# Antibody Fv variants against ATP synthase subunit epsilon

The target was the epsilon subunit of the F0F1 ATP synthase from Cryptobacteroides, possibly one domain of it.

Target sequence: MKLVIVSPTRTLCSTETDEVTFPGSAGRFTVLTGHAPLLSSLSAGEITYTSGKDRTVIAVKSGVVRVKDDNIEACVVTAEGDKR

Starting Fv: VH: DVKLVESGGGLVKLGGSLKLSCAASGFTLSDYWMSWVRQTPEKRLELVAVIDDGIGQTYYPDTVKGRFTISRDNAQNTLYLQMSSLKSEDTALYYCARLFISGLYTKSYWGQGTTLTVSS VL: DVVMTQTPLSLPVSLGDQASISCRSSQSFLDSSRKNRLHWYLQKPGQSPKLLIYKLSNRASGVPDRFSGSGSGTDFTLKISRVEAEDLGVYFCSQIRNNSYTFGGGTKLEIK

Predicted starting complex, target first:
């Protein structure tokens, strides 16, 4: 799957992944290869994804994610996105 | 060790109902995508129900949609398949399975299966 | 809907032979994501299915290197370089799509 995570100011992640866990507004959920189309809002929490053996965690305040055809696109707000 | 044990199969008349159970041990069901897969007398495999790891969203092929319901009991760590309006085509060996592959999960786990026979 | 077509339905072999099993997908969507979605299973006599090859070409844990998977487009192949008695059974290809699996019809590998 192709995972792209952006904030208003930069790209936080652009990588290949086999699994991504999101803090959905209805609760935590995991996207795996072959997932049906999805549009979900994100609450405060952590996005966790695996690339090879490495597990990466991105803390977010809010956001939205779209899943289609093994493409995962998330637009998020982080602490860094709160520039003065 | 991961173990899946199905039960509740039997002989049911056309149009009847039956509930299958799958007791899981060695892992927490709600942390994984879980499924029911049936094997017909012709040895064909068909996935008939899926429940996701998060909020428990469910997915069904058109062949069983509206007739089959997957659910789980997190306290008992047990997966269920409620079947209704049974047809002769539903006669099969039903497996409880954890099939969904990721970079961290490169094994599948299947139970021994439980048999449903639909008679006229 | 996706159809997975396996050939042959039955493959009689002598021990030590090379075996080749074909799987074809009806769906063009598979072309964009095929390697991550294609898996092979082996069901030995009297057993439940077991993952053999995942993501087109990766051997599952404990699977010998005489097993290899390959393919492109809509056409995929499982090869066994030297068949052993423990390799006998029914082989299934599969594709994951829309939170579900579609399986091929199976290929029975058996002794001549």
């Amino acid at each position: 799957m192709k995972l792209v995570i952006v904030s208003p100011t930069r790209t936080l992640c652009s990588t290949e992944t086999d699994e991504v866990t999101f803090p959905g507004s209805a609760g935590r959920f995991t996207v795996l290869t072959g997932h049906a189309p999805l549009l979900s809002s994100l609450s405060a929490g952590e996005i966790t994804y695996t690339s090879g053996k490495d597990r990466t965690v991105i803390a977010v305040k809010s956001g939205v994610v779209r899943v289609k055809d093994d493409n995962i696109e998330a637009c998020v707000v982080t602490a860094e996105g709160d520039k003065r | 060790d991961v173990k899946l044990v199905e039960s509740g199969g039997g002989l049911v008349k056309l149009g009847g109902s039956l509930k299958l159970s799958c007791a899981a041990s060695g892992f927490t069901l709600s942390d994984y995508w879980m499924s029911w897969v049936r094997q017909t007398p012709e040895k064909r495999l068909e996935l008939v129900a899926v429940i996701d790891d998060g909020i428990g969203q469910t997915y069904y092929p058109d062949t069983v949609k509206g007739r089959f319901t997957i659910s789980r009991d997190n306290a008992q760590n047990t997966l269920y398949l409620q079947m209704s309006s049974l047809k002769s085509e539903d006669t099969a060996l039903y497996y409880c399975a954890r099939l969904f592959i990721s970079g961290l999960y490169t094994k599948s786990y299947w139970g021994q299966g439980t048999t449903l026979t639909v008679s006229s | 809907d996706v159809v997975m077509t396996q050939t042959p339905l039955s493959l009689p072999v002598s021990l030590g032979d090379q075996a080749s099993i074909s799987c074809r997908s009806s769906q063009s969507f598979l072309d964009s994501s095929r390697k991550n979605r294609l898996h092979w299973y082996l069901q030995k006599p009297g057993q439940s299915p077991k993952l053999l090859i995942y993501k087109l070409s990766n051997r599952a844990s404990g699977v010998p290197d005489r097993f290899s998977g390959s393919g492109s487009g809509t056409d995929f192949t499982l090869k066994i370089s030297r068949v052993e008695a423990e390799d006998l059974g029914v082989y299934f290809c599969s594709q994951i799509r829309n939170n579900s699996y579609t399986f091929g019809g199976g290929t029975k590998l058996e002794i001549k």

The site comprised the strands and loops from A26 to L38, together with acidic D18, E19, D69 and D70 and nearby T50 and R55. Binder residues are marked HC (heavy chain) or LC (light chain) and numbered sequentially along each chain; unmarked residues are the target's.

All structures and changes in binding described here were computed, not measured. Each variant was built on, and compared with, the best design up to that point, called the baseline.

## LC CDR1 and the CDR3 loops

LC F29H replaced a CDR1 phenylalanine that had no steady target contact. Predicted affinity was essentially unchanged, and the swap was not kept. The histidine made no lasting contact either.

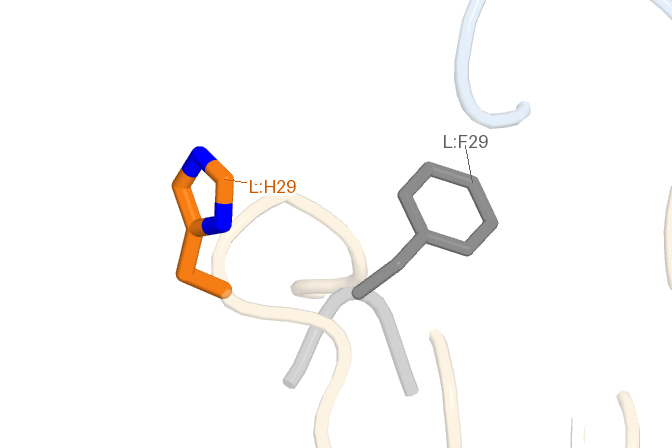
LC F29H with the old binder overlaid on the new pose, the old side chain gray and the new one orange; target residues, blue in close-ups, are too distant to appear. Only one of the repeated predictions is pictured each time, with dashes for its possible hydrogen bonds; the text follows the consensus of the predictions, so the two can differ.

HC L104K changed a CDR3 leucine that grazed E19 and R55. The variant was predicted to bind better and became the baseline. The lysine found no steady partner, so the contacts did not explain the gain.

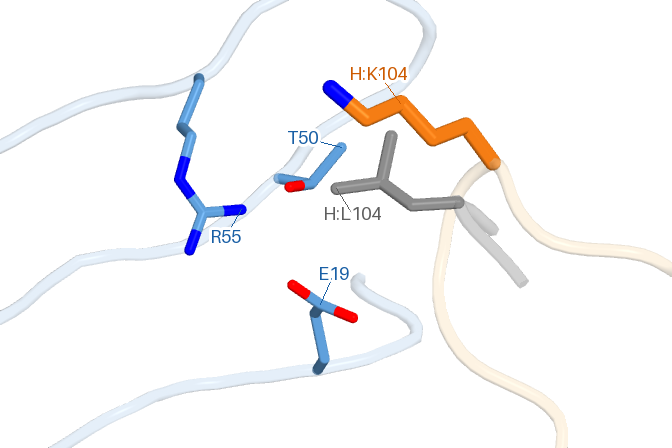
HC L104K with E19, T50 and R55.

Next door, HC G103T added a side chain where glycine had only brushed D18 and E19. The modelled interaction got stronger, and the swap was carried forward. Threonine hydrogen-bonded to D18 through both backbone and side chain, and HC S102 now packed on D18. Closer engagement of this aspartate probably helped.

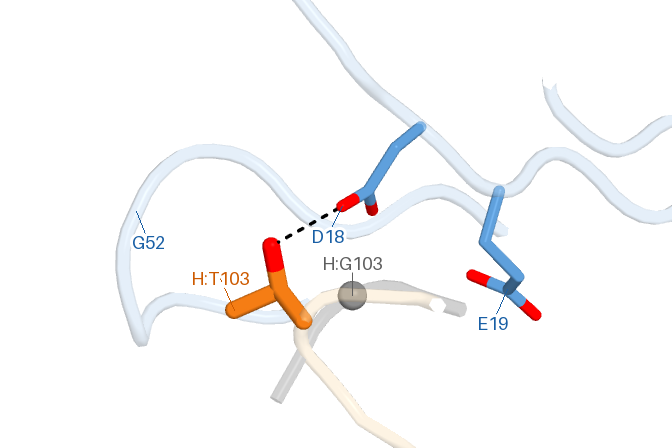
HC G103T with D18, E19 and G52.

HC S102R + LC I96R replaced a serine lying against D18 and E19 and an isoleucine lying against G34. The pair ranked far worse and was dropped. No reliable pose emerged; either long, charged side chain may have been hard to accommodate.

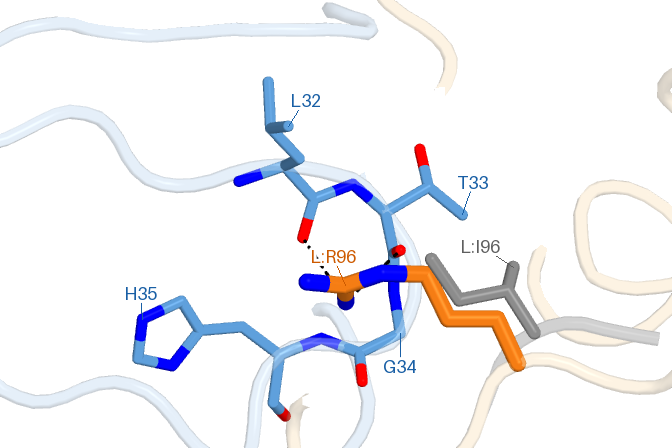
LC I96R with L32, T33, G34 and H35.

HC S102T alone added a methyl group to that serine beside D18 and E19. Predicted affinity decreased, so the baseline stood. Threonine hydrogen-bonded to E19 but no longer packed on D18, perhaps a poor trade in this setting.

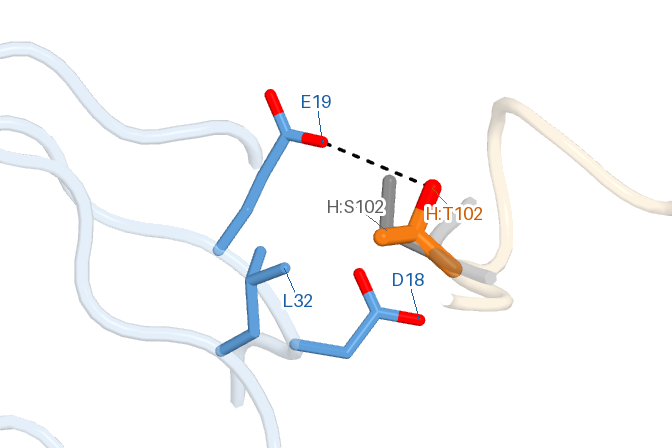
HC S102T with D18, E19 and L32.

## Around HC CDR2 and the R28 strand

In HC I55Y + LC R37S, the isoleucine had packed on A26 and G27 and shared a backbone hydrogen bond with R28, while the arginine had formed a salt bridge with D70. The pair ranked about level and was set aside. Tyrosine added packing on F29 but lost the backbone bond, and serine only grazed T33. New contacts from LC S33 to D70 and LC N36 to T33 may have offset the missing salt bridge.

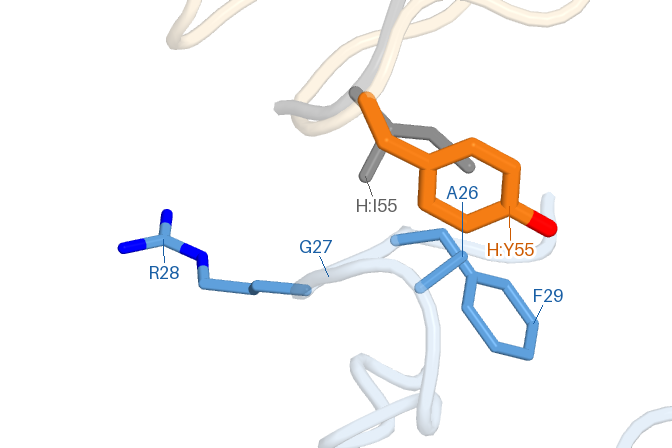
HC I55Y with A26, G27, R28 and F29.

HC D52G + HC S102T removed an aspartate that brushed F29 and again changed the serine against D18 and E19. Predicted affinity increased, and both swaps entered the baseline. Glycine had no steady contact, threonine packed on E19, and HC K104 no longer sat near the like-charged R55. Since HC S102T alone had ranked worse, HC D52G evidently made the difference, perhaps by freeing the loop or removing a poorly paired charge.

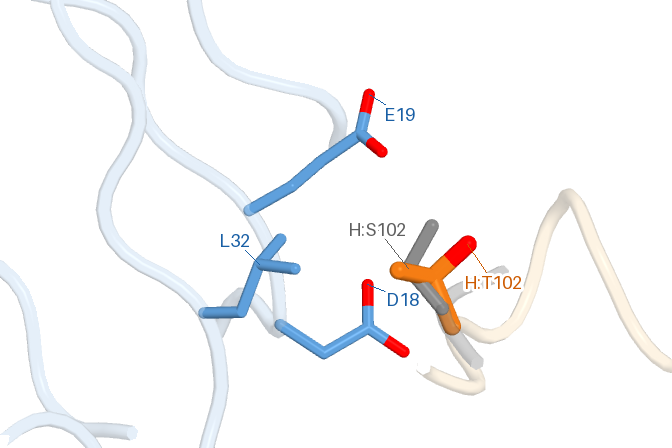
HC S102T with D18, E19 and L32.

HC I55K replaced the isoleucine, which now lay on G27 and F29 and bonded to the R28 backbone. The modelled interaction held steady, and isoleucine stayed. Lysine preserved those contacts and reached A26, suggesting that its hydrocarbon stem could do similar work.

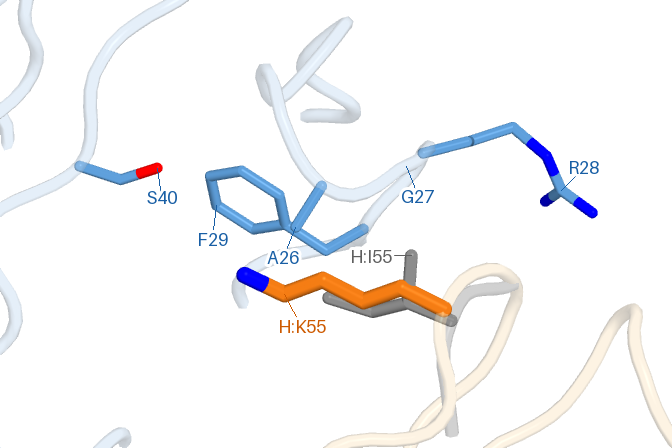
HC I55K with A26, G27, R28, F29 and S40.

HC G54R + LC N99L changed a glycine at the edge of R28 and an asparagine that packed on H35 and A36 and hydrogen-bonded to the G34 and A36 backbones. This variant was predicted to bind far worse and was discarded. Arginine pressed against R28, which lost its salt bridges with HC D31 and HC D53 and its hydrogen bond with HC S30. Leucine lost the A36 bond, and HC K104 moved near R55 again. Disruption around R28 was a plausible cause, though the swaps were not separated.

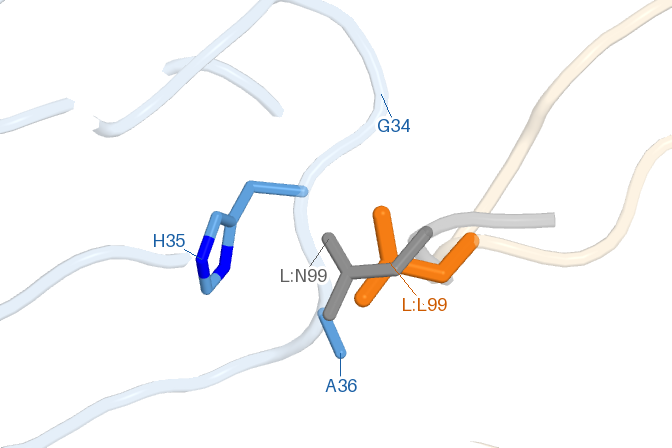
LC N99L with G34, H35 and A36.

HC W33Y + HC Y105F altered a tryptophan that bonded to the T30 backbone and packed on L32 and H35, plus a tyrosine that skimmed E19. Predicted affinity hardly moved, and neither swap was kept. HC Y33 retained the T30 bond and L32 packing and hydrogen-bonded to H35, so a smaller polar aromatic seemed adequate. HC F105 made no steady contact, and HC T103 lost its backbone bond to D18.

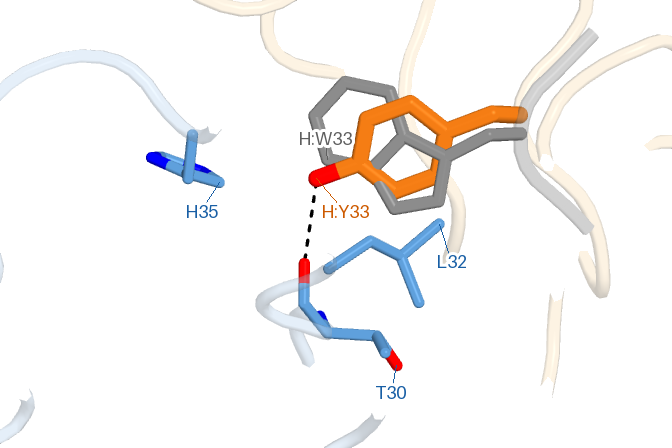
HC W33Y with T30, L32 and H35.

HC T103I replaced the threonine whose backbone and hydroxyl both bonded to D18. It ranked about the same, leaving threonine in place. Isoleucine kept the backbone bond and packed on D18, implying that the hydroxyl was dispensable.

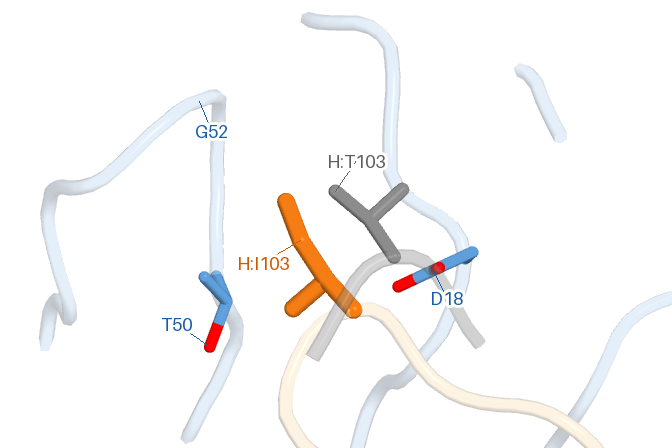
HC T103I with D18, T50 and G52.

HC G54P put a ring in place of the glycine bordering R28. The modelled interaction got much weaker, and the swap was dropped. Proline packed on R28, but HC S30 and HC D31 lost their bonds to that arginine, and HC W33 lost its bond to T30. New contacts from HC D53 to T30 and LC N36 to T33 did not compensate. The turn probably needed glycine's small size or flexibility.

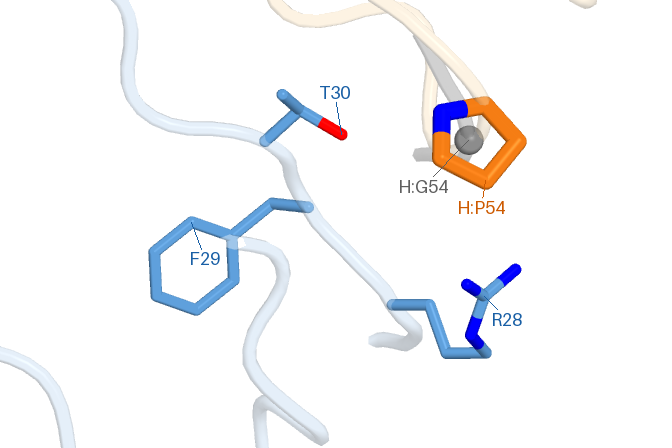
HC G54P with R28, F29 and T30.

HC D53E + HC Y105D lengthened an aspartate that salt-bridged R28, packed on F29 and T30, and bonded to the side chain and backbone of T30; it also replaced the tyrosine skimming E19. The pair ranked far worse and was not kept. Glutamate retained only a hydrogen bond to T30, and HC D105 had no steady partner. HC S30, HC D31 and HC W33 lost their bonds to R28 and T30, although HC CDR3 gained contacts with L32 and E19. Glutamate may have been too long for this network, but the added acid near E19 could also have contributed.

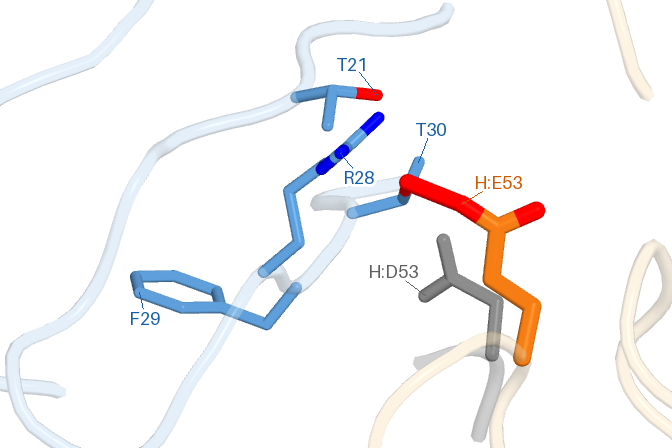
HC D53E with T21, R28, F29 and T30.

## The acidic patches and the G34 loop

HC T103N + HC K104R replaced the threonine bonded to D18 and a lysine with no steady contact. The variant was predicted to bind better and became the baseline. Asparagine kept both kinds of D18 hydrogen bond and added packing. Arginine formed a salt bridge with E19 and lay against R55 despite their like charges. Firmer contact with the two acids likely helped, though neither swap was tested alone.

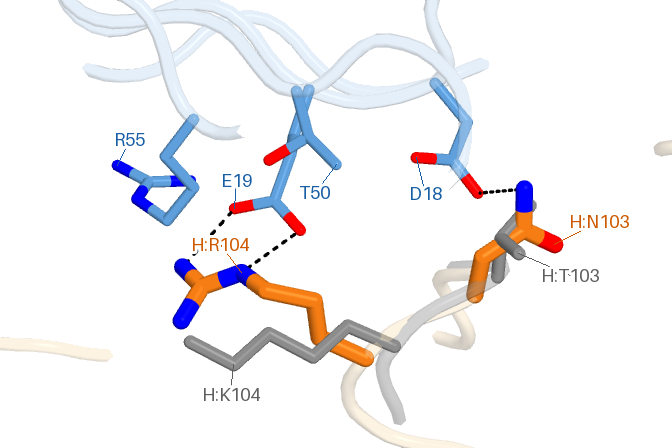
HC T103N + HC K104R with D18, E19, T50 and R55.

HC Y105R + LC R37N changed the tyrosine near E19 and the arginine paired with D70. Predicted affinity stayed about level, so the baseline remained. HC R105 found no steady partner, LC N37 only grazed T33, G34 and D70, and HC R104 gained packing on T50. Again, the D70 salt bridge appeared expendable.

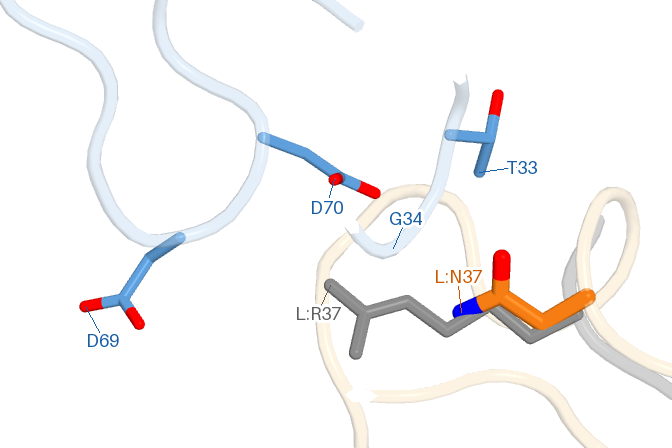
LC R37N with T33, G34, D69 and D70.

LC K55E + LC N98I replaced a lysine salt-bridged to D18 and an asparagine that bonded backbone to backbone with G34 and packed on A36. Predicted affinity decreased sharply, and both swaps were dropped. Glutamate put a negative charge beside D18, while isoleucine shifted to L32, H35 and the T33 backbone. Among other rearrangements, LC K35 paired with D18, but HC N103 lost a D18 bond and LC R37 its salt bridge. Charge repulsion, the displaced loop, or both could have been responsible.

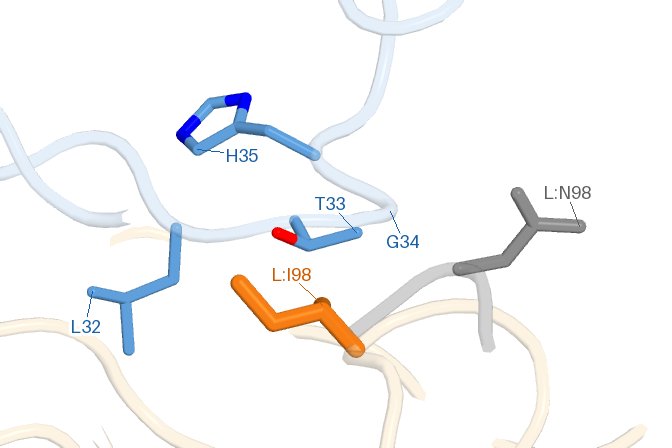
LC N98I with L32, T33, G34 and H35, the old binder overlaid on the new pose.

HC R104Y + LC I96V changed the arginine contacting E19 and R55 and an isoleucine that now just brushed T33 and G34. The modelled interaction got weaker, and the baseline was retained. Tyrosine made no steady contact, HC T102 lost a hydrogen bond to E19, and valine sat much as isoleucine had. A looser hold on E19 was the likelier explanation.

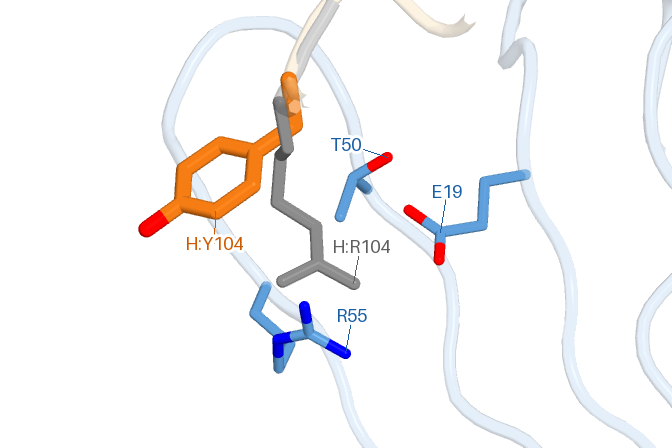
HC R104Y with E19, T50 and R55.

## The resulting design

The best design came from the HC T103N + HC K104R variant and differed from the start by HC D52G + HC S102T + HC G103N + HC L104R. It was predicted to bind far better than the starting Fv, with a confidently modelled interface.

Final Fv: VH: DVKLVESGGGLVKLGGSLKLSCAASGFTLSDYWMSWVRQTPEKRLELVAVIGDGIGQTYYPDTVKGRFTISRDNAQNTLYLQMSSLKSEDTALYYCARLFITNRYTKSYWGQGTTLTVSS VL: DVVMTQTPLSLPVSLGDQASISCRSSQSFLDSSRKNRLHWYLQKPGQSPKLLIYKLSNRASGVPDRFSGSGSGTDFTLKISRVEAEDLGVYFCSQIRNNSYTFGGGTKLEIK

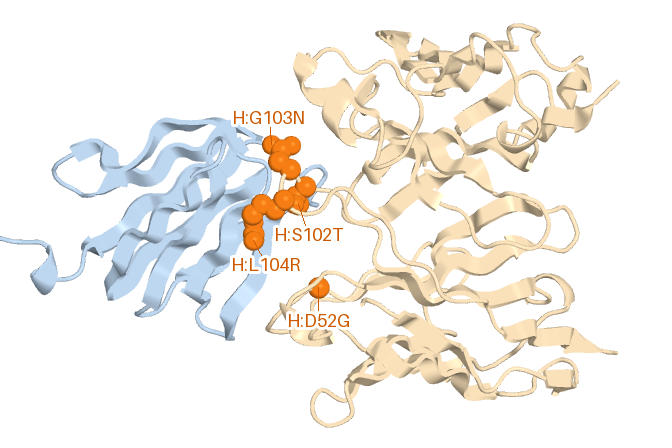
The final complex, with the target pale blue, the binder pale orange and side chains that differ from the start as orange spheres.

## What the target wants from a binder

The predictions favored an intact network around R28 and T30: short acids at HC 31 and HC 53, glycine at HC 54, and an aromatic hydrogen-bond donor at HC 33 that, with HC F100, covered L32. Glycine at HC 52 helped alongside HC T102.

At D18 and E19, they favored a side chain at HC 103 able to bond to or pack on D18, with arginine at HC 104 and lysine at LC 55 supplying opposite charges. Asparagines at LC 98 and LC 99 held the G34 to A36 backbone. HC 55, HC 105 and LC 37 appeared more tolerant.

Changes to avoid, going by the predictions, were proline or bulk at HC 54, a longer acid at HC 53, new acids near D18 and E19, arginines at both HC 102 and LC 96, and hydrophobic replacements for the two LC asparagines. Apart from the proline, these cautions came from paired swaps, so the individual contributions remained uncertain.